The target is a PIN family toxin of a toxin-antitoxin system from Thermoactinomycetaceae.

Target sequence: MYLSAVVFSPSIKEMIHFILKKPEMTVILTDYILEEVERNMETKWPHKMEKWRDLRMLLFDSEHEYADIDDLKRMDLSSAPIIRDPKDQPVVYFGLLTQPDILITGDKDFQDDHIKEALPVMKPAEFRIKYMG

Starting nanobody binder (both chains are numbered sequentially): QVQLQESGGGLVQAGGSLRLSCAASGSVTSIDYAGWYRQAPGKQRELVAHSPRGGILLYADSVKGRFTISRDNAKNTVYLQMNSLKPEDTAVYYCNAKIPLPYFGRENYWGQGTQVTVSS

Predicted starting complex, target first:
Amino acid sequence: MYLSAVVFSPSIKEMIHFILKKPEMTVILTDYILEEVERNMETKWPHKMEKWRDLRMLLFDSEHEYADIDDLKRMDLSSAPIIRDPKDQPVVYFGLLTQPDILITGDKDFQDDHIKEALPVMKPAEFRIKYMG
Amino acid sequence: QVQLQESGGGLVQAGGSLRLSCAASGSVTSIDYAGWYRQAPGKQRELVAHSPRGGILLYADSVKGRFTISRDNAKNTVYLQMNSLKPEDTAVYYCNAKIPLPYFGRENYWGQGTQVTVSS
């Protein structure tokens, strides 16, 4: 059966390759998350941008789920929890819309109780221990 | 081995109400996620309402205030109460449920659909 994941972390290359090898796992993509990851990588690891673009191409060539951020415009999001950093709010909405089994992120704002009650947040280190050994 | 069976569809006049039911049978441990979708002729299937973990209900803007999703976990049944129905609500309505596996992940199930027709 499938385990679907949203990944919101620029340091996740190893996890992406692992997920893509597992037929029971799939990744859910959106332009907003990919752009935020790309922006963070350009700031922190500009020398790795060619390898990131290779990984991005691999993601789109592989079996995946995709959700357009414009889909949120048709939903009533008034009951969604509010995260401290407003740049991350679309990630919260995306997680609620797509209902992944796991939302993988190292961002500390996602560890707030009201976010974890609404979304299946998992830290990258936790994912490595539980699934990658 | 789970089956979802929708019921409660039919023909109703505009302004009327219907209550859809979706009963899960078989090896149902719990219902982690429940949702209702609809598909009108010539259109793509769209999300109407869903009830994820954590109790946060989401509705499409087009049905907000008129439709209510609920569930009875003891009966493994999901409901959609549809009030103030409009001709635009005419569609086949599908139930979707995700049921946890013993170790990890969830199995995704769909019902066969039930027709709702709203006449002027």
């Amino acid at each position: 059966m499938y385990l679907s994941a949203v990944v919101f972390s620029p340091s996740i290359k190893e996890m992406i390759h692992f997920i893509l090898k597992k037929p029971e796992m799939t990744v859910i993509l959106t332009d907003y998350i990919l752009e935020e990851v790309e922006r963070n990588m350009e700031t922190k690891w500009p020398h790795k941008m060619e390898k990131w673009r290779d990984l991005r191409m691999l993601l789109f060539d592989s079996e995946h789920e995709y959700a357009d951020i414009d889909d949120l415009k048709r939903m009533d999001l008034s009951s969604a929890p509010i995260i401290r950093d407003p740049k991350d709010q679309p990630v919260v909405y995306f997680g609620l819309l797509t209902q992944p089994d796991i939302l993988i992120t190292g961002d500390k704002d996602f560890q707030d109780d009201h976010i974890k009650e609404a979304l299946p947040v998992m830290k990258p280190a936790e994912f490595r221990i539980k699934y990658m050994g | 081995q789970v089956q979802l069976q929708e019921s409660g569809g039919g023909l109703v006049q505009a302004g009327g109400s219907l209550r859809l039911s979706c009963a899960a049978s078989g090896s149902v441990t719990s219902i982690d996620y429940a949702g209702w979708y609809r598909q009108a002729p010539g259109k793509q299937r769209e999300l109407v309402a869903h009830s994820p973990r954590g109790g946060i209900l989401l509705y499409a803007d087009s049905v907000k205030g008129r439709f209510t999703i609920s569930r009875d976990n003891a009966k493994n049944t999901v409901y959609l109460q549809m009030n103030s129905l409009k001709p635009e609500d005419t569609a086949v309505y599908y139930c979707n449920a995700k049921i946890p596996l013993p170790y990890f992940g969830r199995e995704n199930y769909w019902g066969q659909g039930t027709q709702v027709t709203v006449s002027s």

All structures and binding outcomes here are computed predictions, and none has been measured in an experiment.

Changing the binder's Tyr33 to His and Leu57 to Val seems, in the prediction, to diminish affinity relative to the starting design, which remains the reference. Tyr33, in CDR1, lies against target Gln99, while Leu57, in CDR2, hydrogen-bonds through its backbone to target Ser79. The variant has no reliable pose, so its contacts are unknown. His offers a smaller ring and Val branches closer to the backbone, but the effects of the two edits cannot be separated.

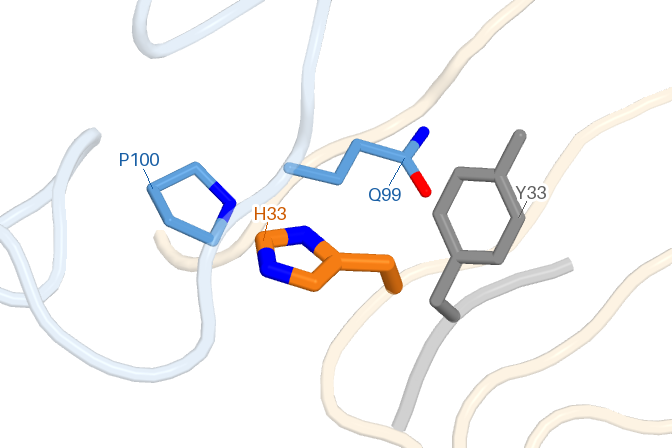
Tyr33 to His beside target Gln99 and Pro100, with the old side chain gray, the new one orange and target residues blue. In every panel, a dashed line is a polar contact in that particular model; some don't hold up in repeat predictions, and the text doesn't count them.

The predicted affinity conferred by Gly105 to Phe trails that of the reference. This CDR3 glycine only grazes target Leu3 and Asp101, and the binder cannot be placed with confidence once it is replaced. The loop may need the flexibility of glycine, or there may be no room for a ring.

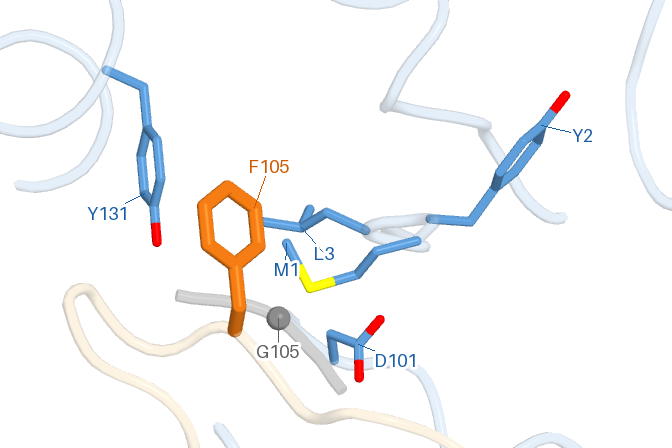
Gly105 to Phe, with target Met1, Tyr2, Leu3, Asp101 and Tyr131.

Against the reference, the variant with Leu57 to Lys and Asn108 to Leu loses on predicted affinity. Binder Leu57 bonds to target Ser79 through backbone atoms that Lys also has, and Asn108, in CDR3, makes no lasting contact with the target. The variant's pose is uncertain, and the original contacts do not explain the loss.

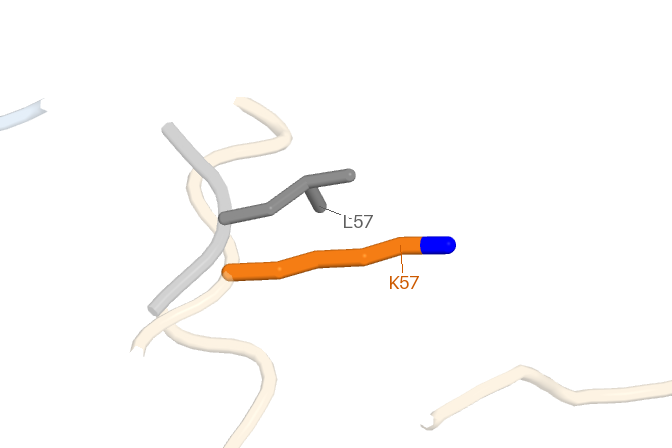
Leu57 to Lys, with no target residue near enough to be drawn.

Changing Phe104 to Tyr and Arg106 to Pro, both in CDR3, seems to diminish the computed affinity. Binder Phe104 rests against target Leu3 and Tyr131. Binder Arg106 donates a hydrogen bond to the backbone of target Gln99 and forms a salt bridge with target Asp101. No dependable pose emerges for the variant. Pro can supply neither of the arginine's interactions and also constrains the loop, which makes it the likelier cause, although the hydroxyl added at 104 may contribute.

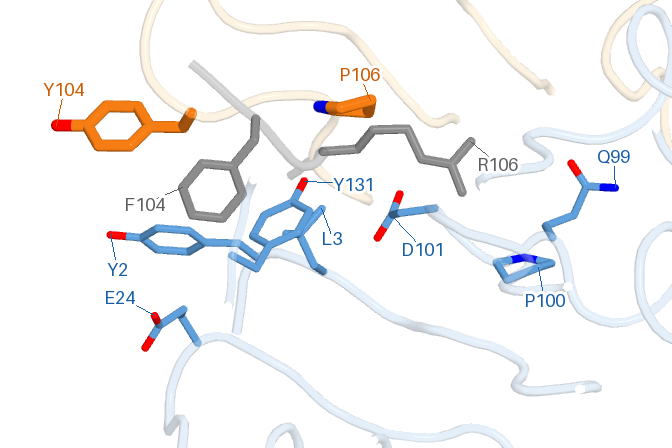
Arg106 to Pro and Phe104 to Tyr, with target residues including Leu3, Gln99, Asp101 and Tyr131.

The modelled affinity conferred by Leu58 to Asn trails that of the reference. Leu58, in CDR2, meets Leu96 on a target helix, in a contact between two aliphatic side chains. With Asn the binding mode is unresolved. An amide is similar in size to a leucine side chain but prefers water or hydrogen-bond partners, so it is probably a poor match for this nonpolar spot.

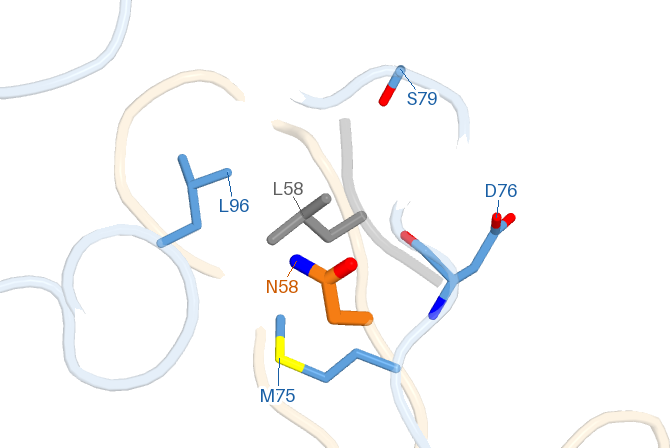
Leu58 to Asn, with target Met75, Asp76, Ser79 and Leu96.

Against the reference, the Lys98 to His variant loses on predicted affinity. Binder Lys98, at the base of CDR3, only brushes target Gln99, and the variant is not docked with any certainty. So faint a contact explains little. The long, charged lysine may support the loop in a way that a short, mostly neutral ring cannot.

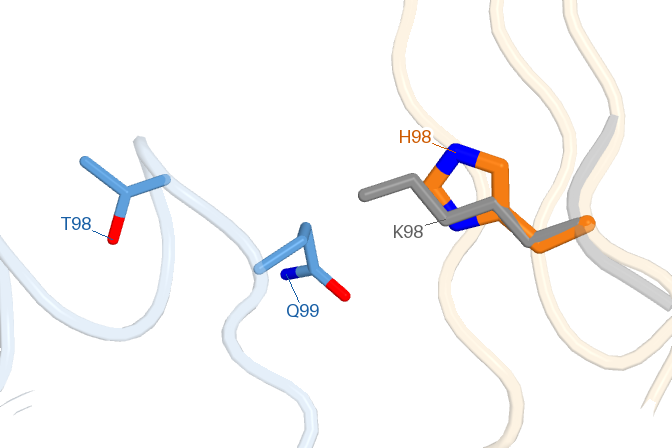
Lys98 to His near target Thr98 and Gln99, with the variant laid onto the earlier design's pose.

Glu107 to Ser seems to weaken the predicted binding. This CDR3 glutamate makes marginal contact with target Met1, and the serine variant settles into no trustworthy pose. The edit removes both reach and negative charge, but the contacts do not show which matters.

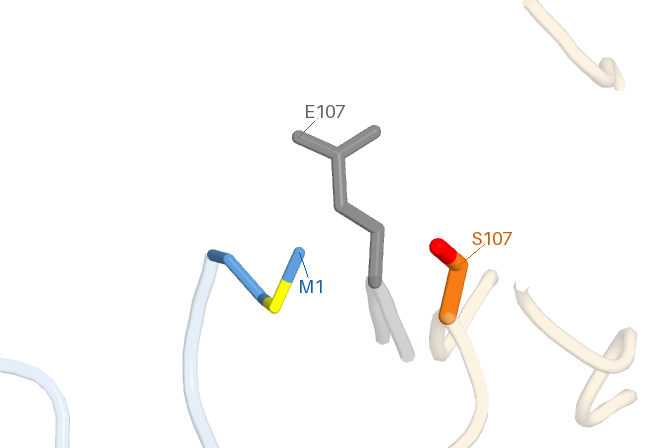
Glu107 to Ser beside target Met1.

The computed affinity conferred by Leu58 to Pro together with Glu107 to Arg trails that of the reference. The original binder residues touch target Leu96 and, lightly, target Met1, while the variant's placement is in doubt. Pro shortens the nonpolar side chain and may distort the strand leaving CDR2, and Arg reverses a charge in CDR3. Either could account for the result.

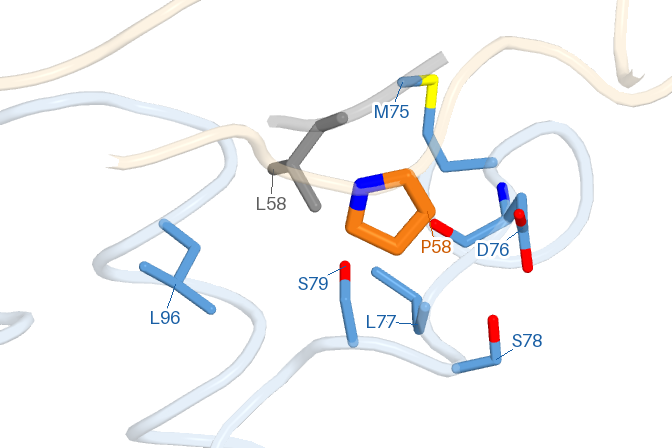
Leu58 to Pro near target Met75 through Ser79 and Leu96, with the variant laid onto the earlier design's pose.

Against the reference, the variant with Tyr103 to Asp and Phe104 to Pro wins on predicted affinity. Binder Tyr103 has no consistent partner, whereas Asp103 forms a salt bridge with target Lys130. Pro104 keeps the phenylalanine's contact with target Tyr131 but gives up the one with target Leu3. The new charge pair may help, as may a proline that stiffens CDR3 while lying against an aromatic ring, though neither edit is tested alone. Both are carried forward, and this variant becomes the reference.

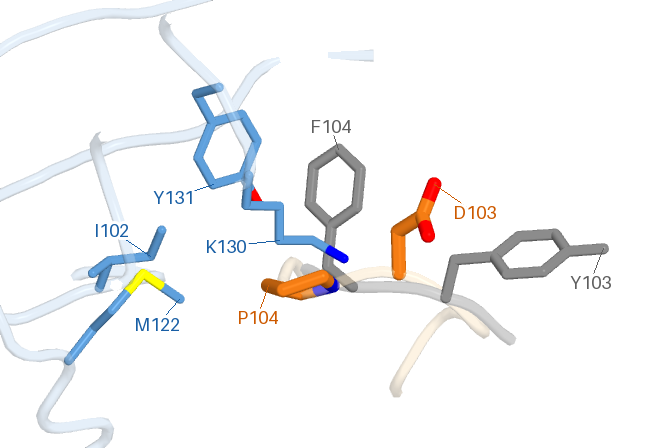
Phe104 to Pro and Tyr103 to Asp, with target Ile102, Met122, Lys130 and Tyr131 and the old binder laid onto the new pose.

Tyr33 to Arg seems to diminish the modelled affinity sharply. The binder's tyrosine lies against target Gln99, and with arginine there is no credible pose. A rigid aromatic ring presumably gives the glutamine a broad surface that a flexible, charged chain does not reproduce. The earlier loss involving the smaller His at this position is compatible with that reading.

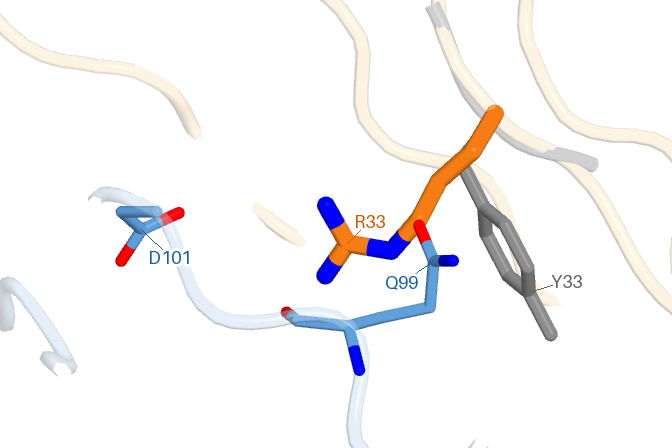
Tyr33 to Arg near target Gln99 and Asp101, with the variant laid onto the earlier design's pose.

The predicted affinity conferred by Leu58 to Phe together with Tyr59 to Asn falls far behind that of the reference. Binder Leu58 contacts target Leu96, and its neighbour Tyr59 shares a backbone hydrogen bond with target Asp76. The variant's contacts cannot be assigned. Phe is nonpolar but may be too bulky, while Asn may hold this stretch of backbone less well than Tyr. The loss cannot be pinned on either one.

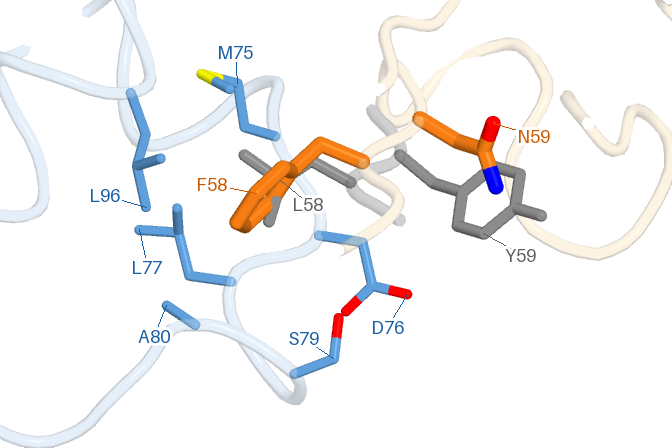
Leu58 to Phe and Tyr59 to Asn, with target residues including Met75, Asp76, Leu77 and Leu96.

Against the reference, the Arg106 to Asn variant loses on computed affinity. In the reference, binder Arg106 hydrogen-bonds to the backbone of target Gln99 and Pro100 and pairs with target Asp101. The asparagine variant has no well-defined pose. Asn can donate hydrogen bonds, but it is short and uncharged, so this site appears to need the reach or the charge of arginine as well as polarity.

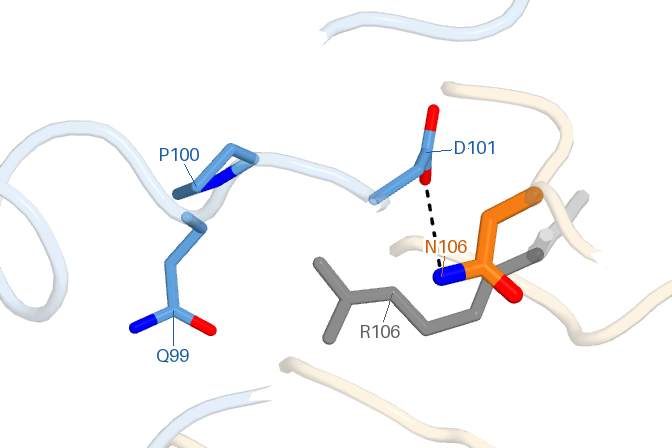
Arg106 to Asn, with target Gln99, Pro100 and Asp101.

Leu58 to Glu seems to reduce the predicted affinity greatly. The binder's leucine sits against target Leu96, and the glutamate variant cannot be positioned reliably. A carboxylate is costly to remove from water, and here it would face a nonpolar side chain with target Asp76 nearby. Along with the Asn result, this suggests that position 58 needs a hydrophobic residue.

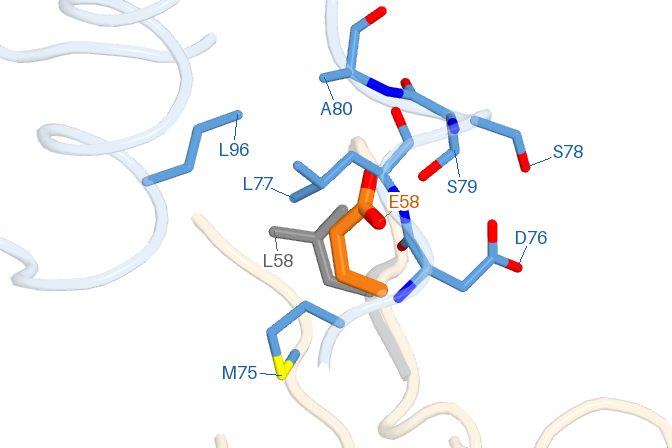
Leu58 to Glu near target Met75 through Ala80 and Leu96, with the variant laid onto the earlier design's pose.

The modelled affinity conferred by Tyr59 to Asp trails that of the reference by a wide margin. Binder Tyr59 bonds to target Asp76 from main chain to main chain, a link that Asp could in principle keep, yet the variant's pose is unresolved. The tyrosine ring may steady the strand that presents this bond, which would also fit the loss involving Asn59. Repulsion from target Asp76 could add to the cost.

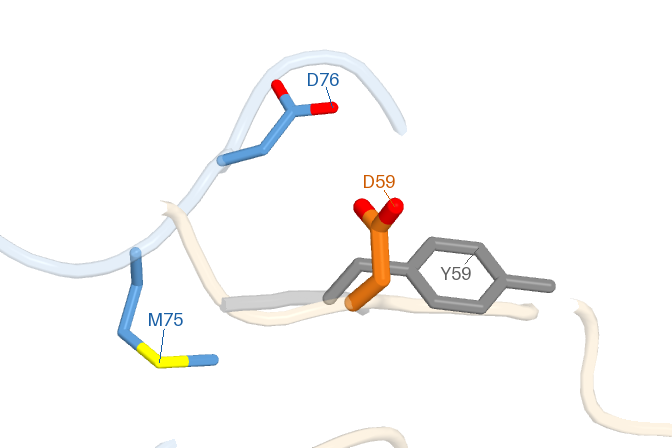
Tyr59 to Asp near target Met75 and Asp76, with the variant laid onto the earlier design's pose.

Against the reference, the Leu101 to Arg variant wins on predicted affinity by a large margin. Binder residue 101, in CDR3, lies against target Met1 both before and after the edit. Elsewhere, the backbone hydrogen bond from binder Leu57 to target Ser79 disappears. These contacts do not account for the gain. One possibility is that arginine keeps the nonpolar contact through its long stem while its charged tip suits the surrounding water better than leucine does. Arg101 is retained in the new reference.

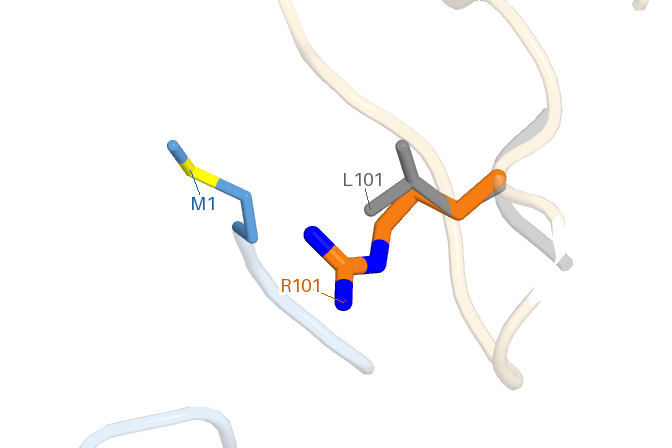
Leu101 to Arg beside target Met1, with the old binder laid onto the new pose.

Arg101 to Lys seems to diminish the computed affinity. The binder's lysine still touches target Met1, but contacts shift in CDR2. Binder Arg53 gains a hydrogen bond to the backbone of target Leu119 and a contact with target Pro120, and binder Leu57 recovers its bond to target Ser79, while binder Pro52 loses touch with target Gln99. The added hydrogen bonds bring no net benefit. Positive charge alone appears insufficient at 101, so the length of arginine or its flat guanidinium group may matter.

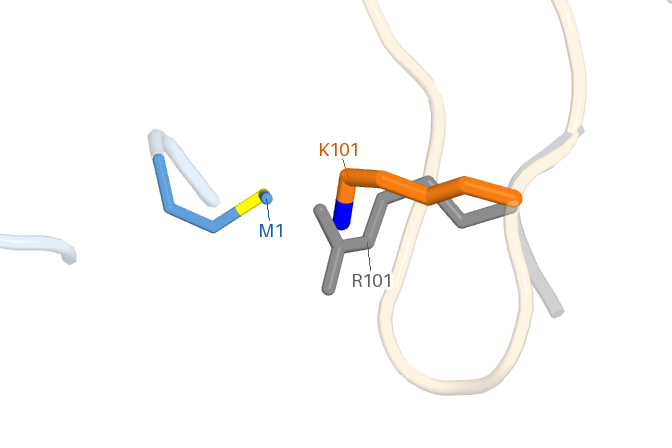
Arg101 to Lys beside target Met1, with the old binder laid onto the new pose.

The predicted affinity conferred by Leu57 to Ile exceeds that of the reference. Neither side chain keeps a steady contact with the target, so the contacts offer no explanation. Ile favors extended backbone and might brace the binder's neighbouring Leu58 and Tyr59. Val shares that tendency and appears in a losing variant, but only alongside Tyr33 to His, so the idea remains open. Ile57 joins the reference.

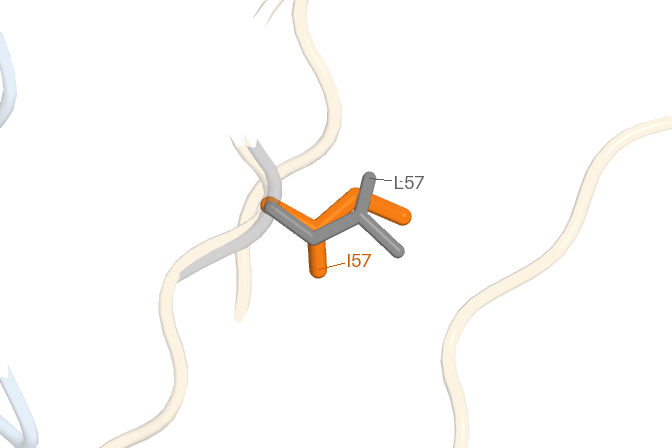
Leu57 to Ile, with no target residue close enough to be shown.

Against the reference, the Arg106 to Ala variant loses heavily on modelled affinity. Binder Arg106 now shares a backbone hydrogen bond with target Tyr2, in addition to its bond to the backbone of target Gln99 and its salt bridge with target Asp101. With alanine, no convincing pose remains. A methyl group cannot make the side-chain interactions, and the loss supports the view that arginine anchors CDR3 here.

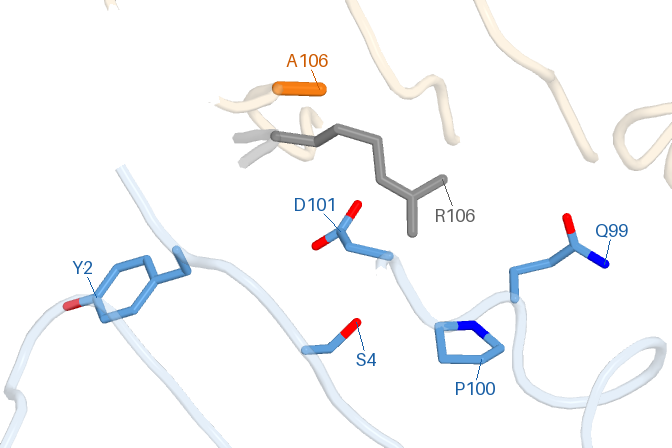
Arg106 to Ala, with target Tyr2, Ser4, Gln99, Pro100 and Asp101.

The best design overall carries Leu57 to Ile, Leu101 to Arg, Tyr103 to Asp and Phe104 to Pro. It is predicted to bind far better than the starting design, and its interface is modelled with confidence.

Final sequence: QVQLQESGGGLVQAGGSLRLSCAASGSVTSIDYAGWYRQAPGKQRELVAHSPRGGIILYADSVKGRFTISRDNAKNTVYLQMNSLKPEDTAVYYCNAKIPRPDPGRENYWGQGTQVTVSS

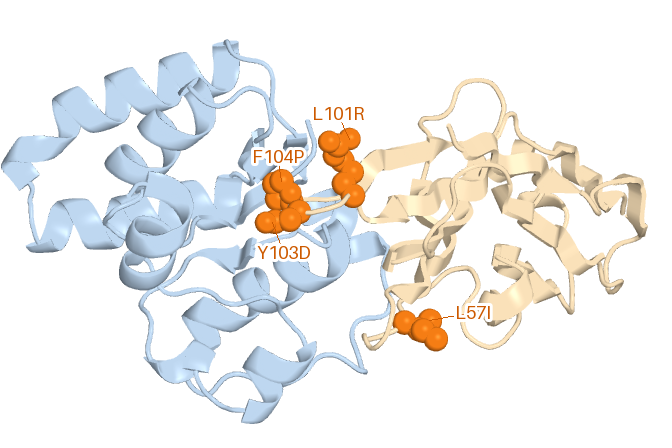
The whole final complex, with the target pale blue, the binder pale orange and the side chains that differ from the start as orange spheres.

Against this target, the predictions favor a binder that covers the Leu96 to Asp101 segment and also holds the Arg74 to Ser79 stretch and the N-terminus. Binder position 58 does best with leucine, which lies against target Leu77 and Leu96 in the final model. Position 33 favors tyrosine against target Gln99, and position 106 favors arginine, long and charged enough to engage the target's Gln99 backbone and Asp101. Tyrosine is preferred at 59, where the backbone pairs with target Asp76. The binder's Leu47, His50, Pro52, Ile56, Asp61 and Lys64 also contribute contacts, including a salt bridge from Lys64 to target Asp76, but their side chains are untested.

In CDR3, the predictions prefer arginine to leucine or lysine at 101, where it finally rests against target Tyr2, as does binder Glu107. They also favor Asp103 and Pro104 as a pair, although the contacts these make with target Lys130 and Tyr131 do not persist in the final model. In CDR2, isoleucine is preferred at 57 without a direct contact. The predictions advise against polar or acidic residues at 58, aspartate at 59, arginine at 33 and short, uncharged residues at 106. They also favor keeping the binder's Lys98, Gly105 and Glu107, since replacing each lowers the predicted affinity despite only light initial contact with the target.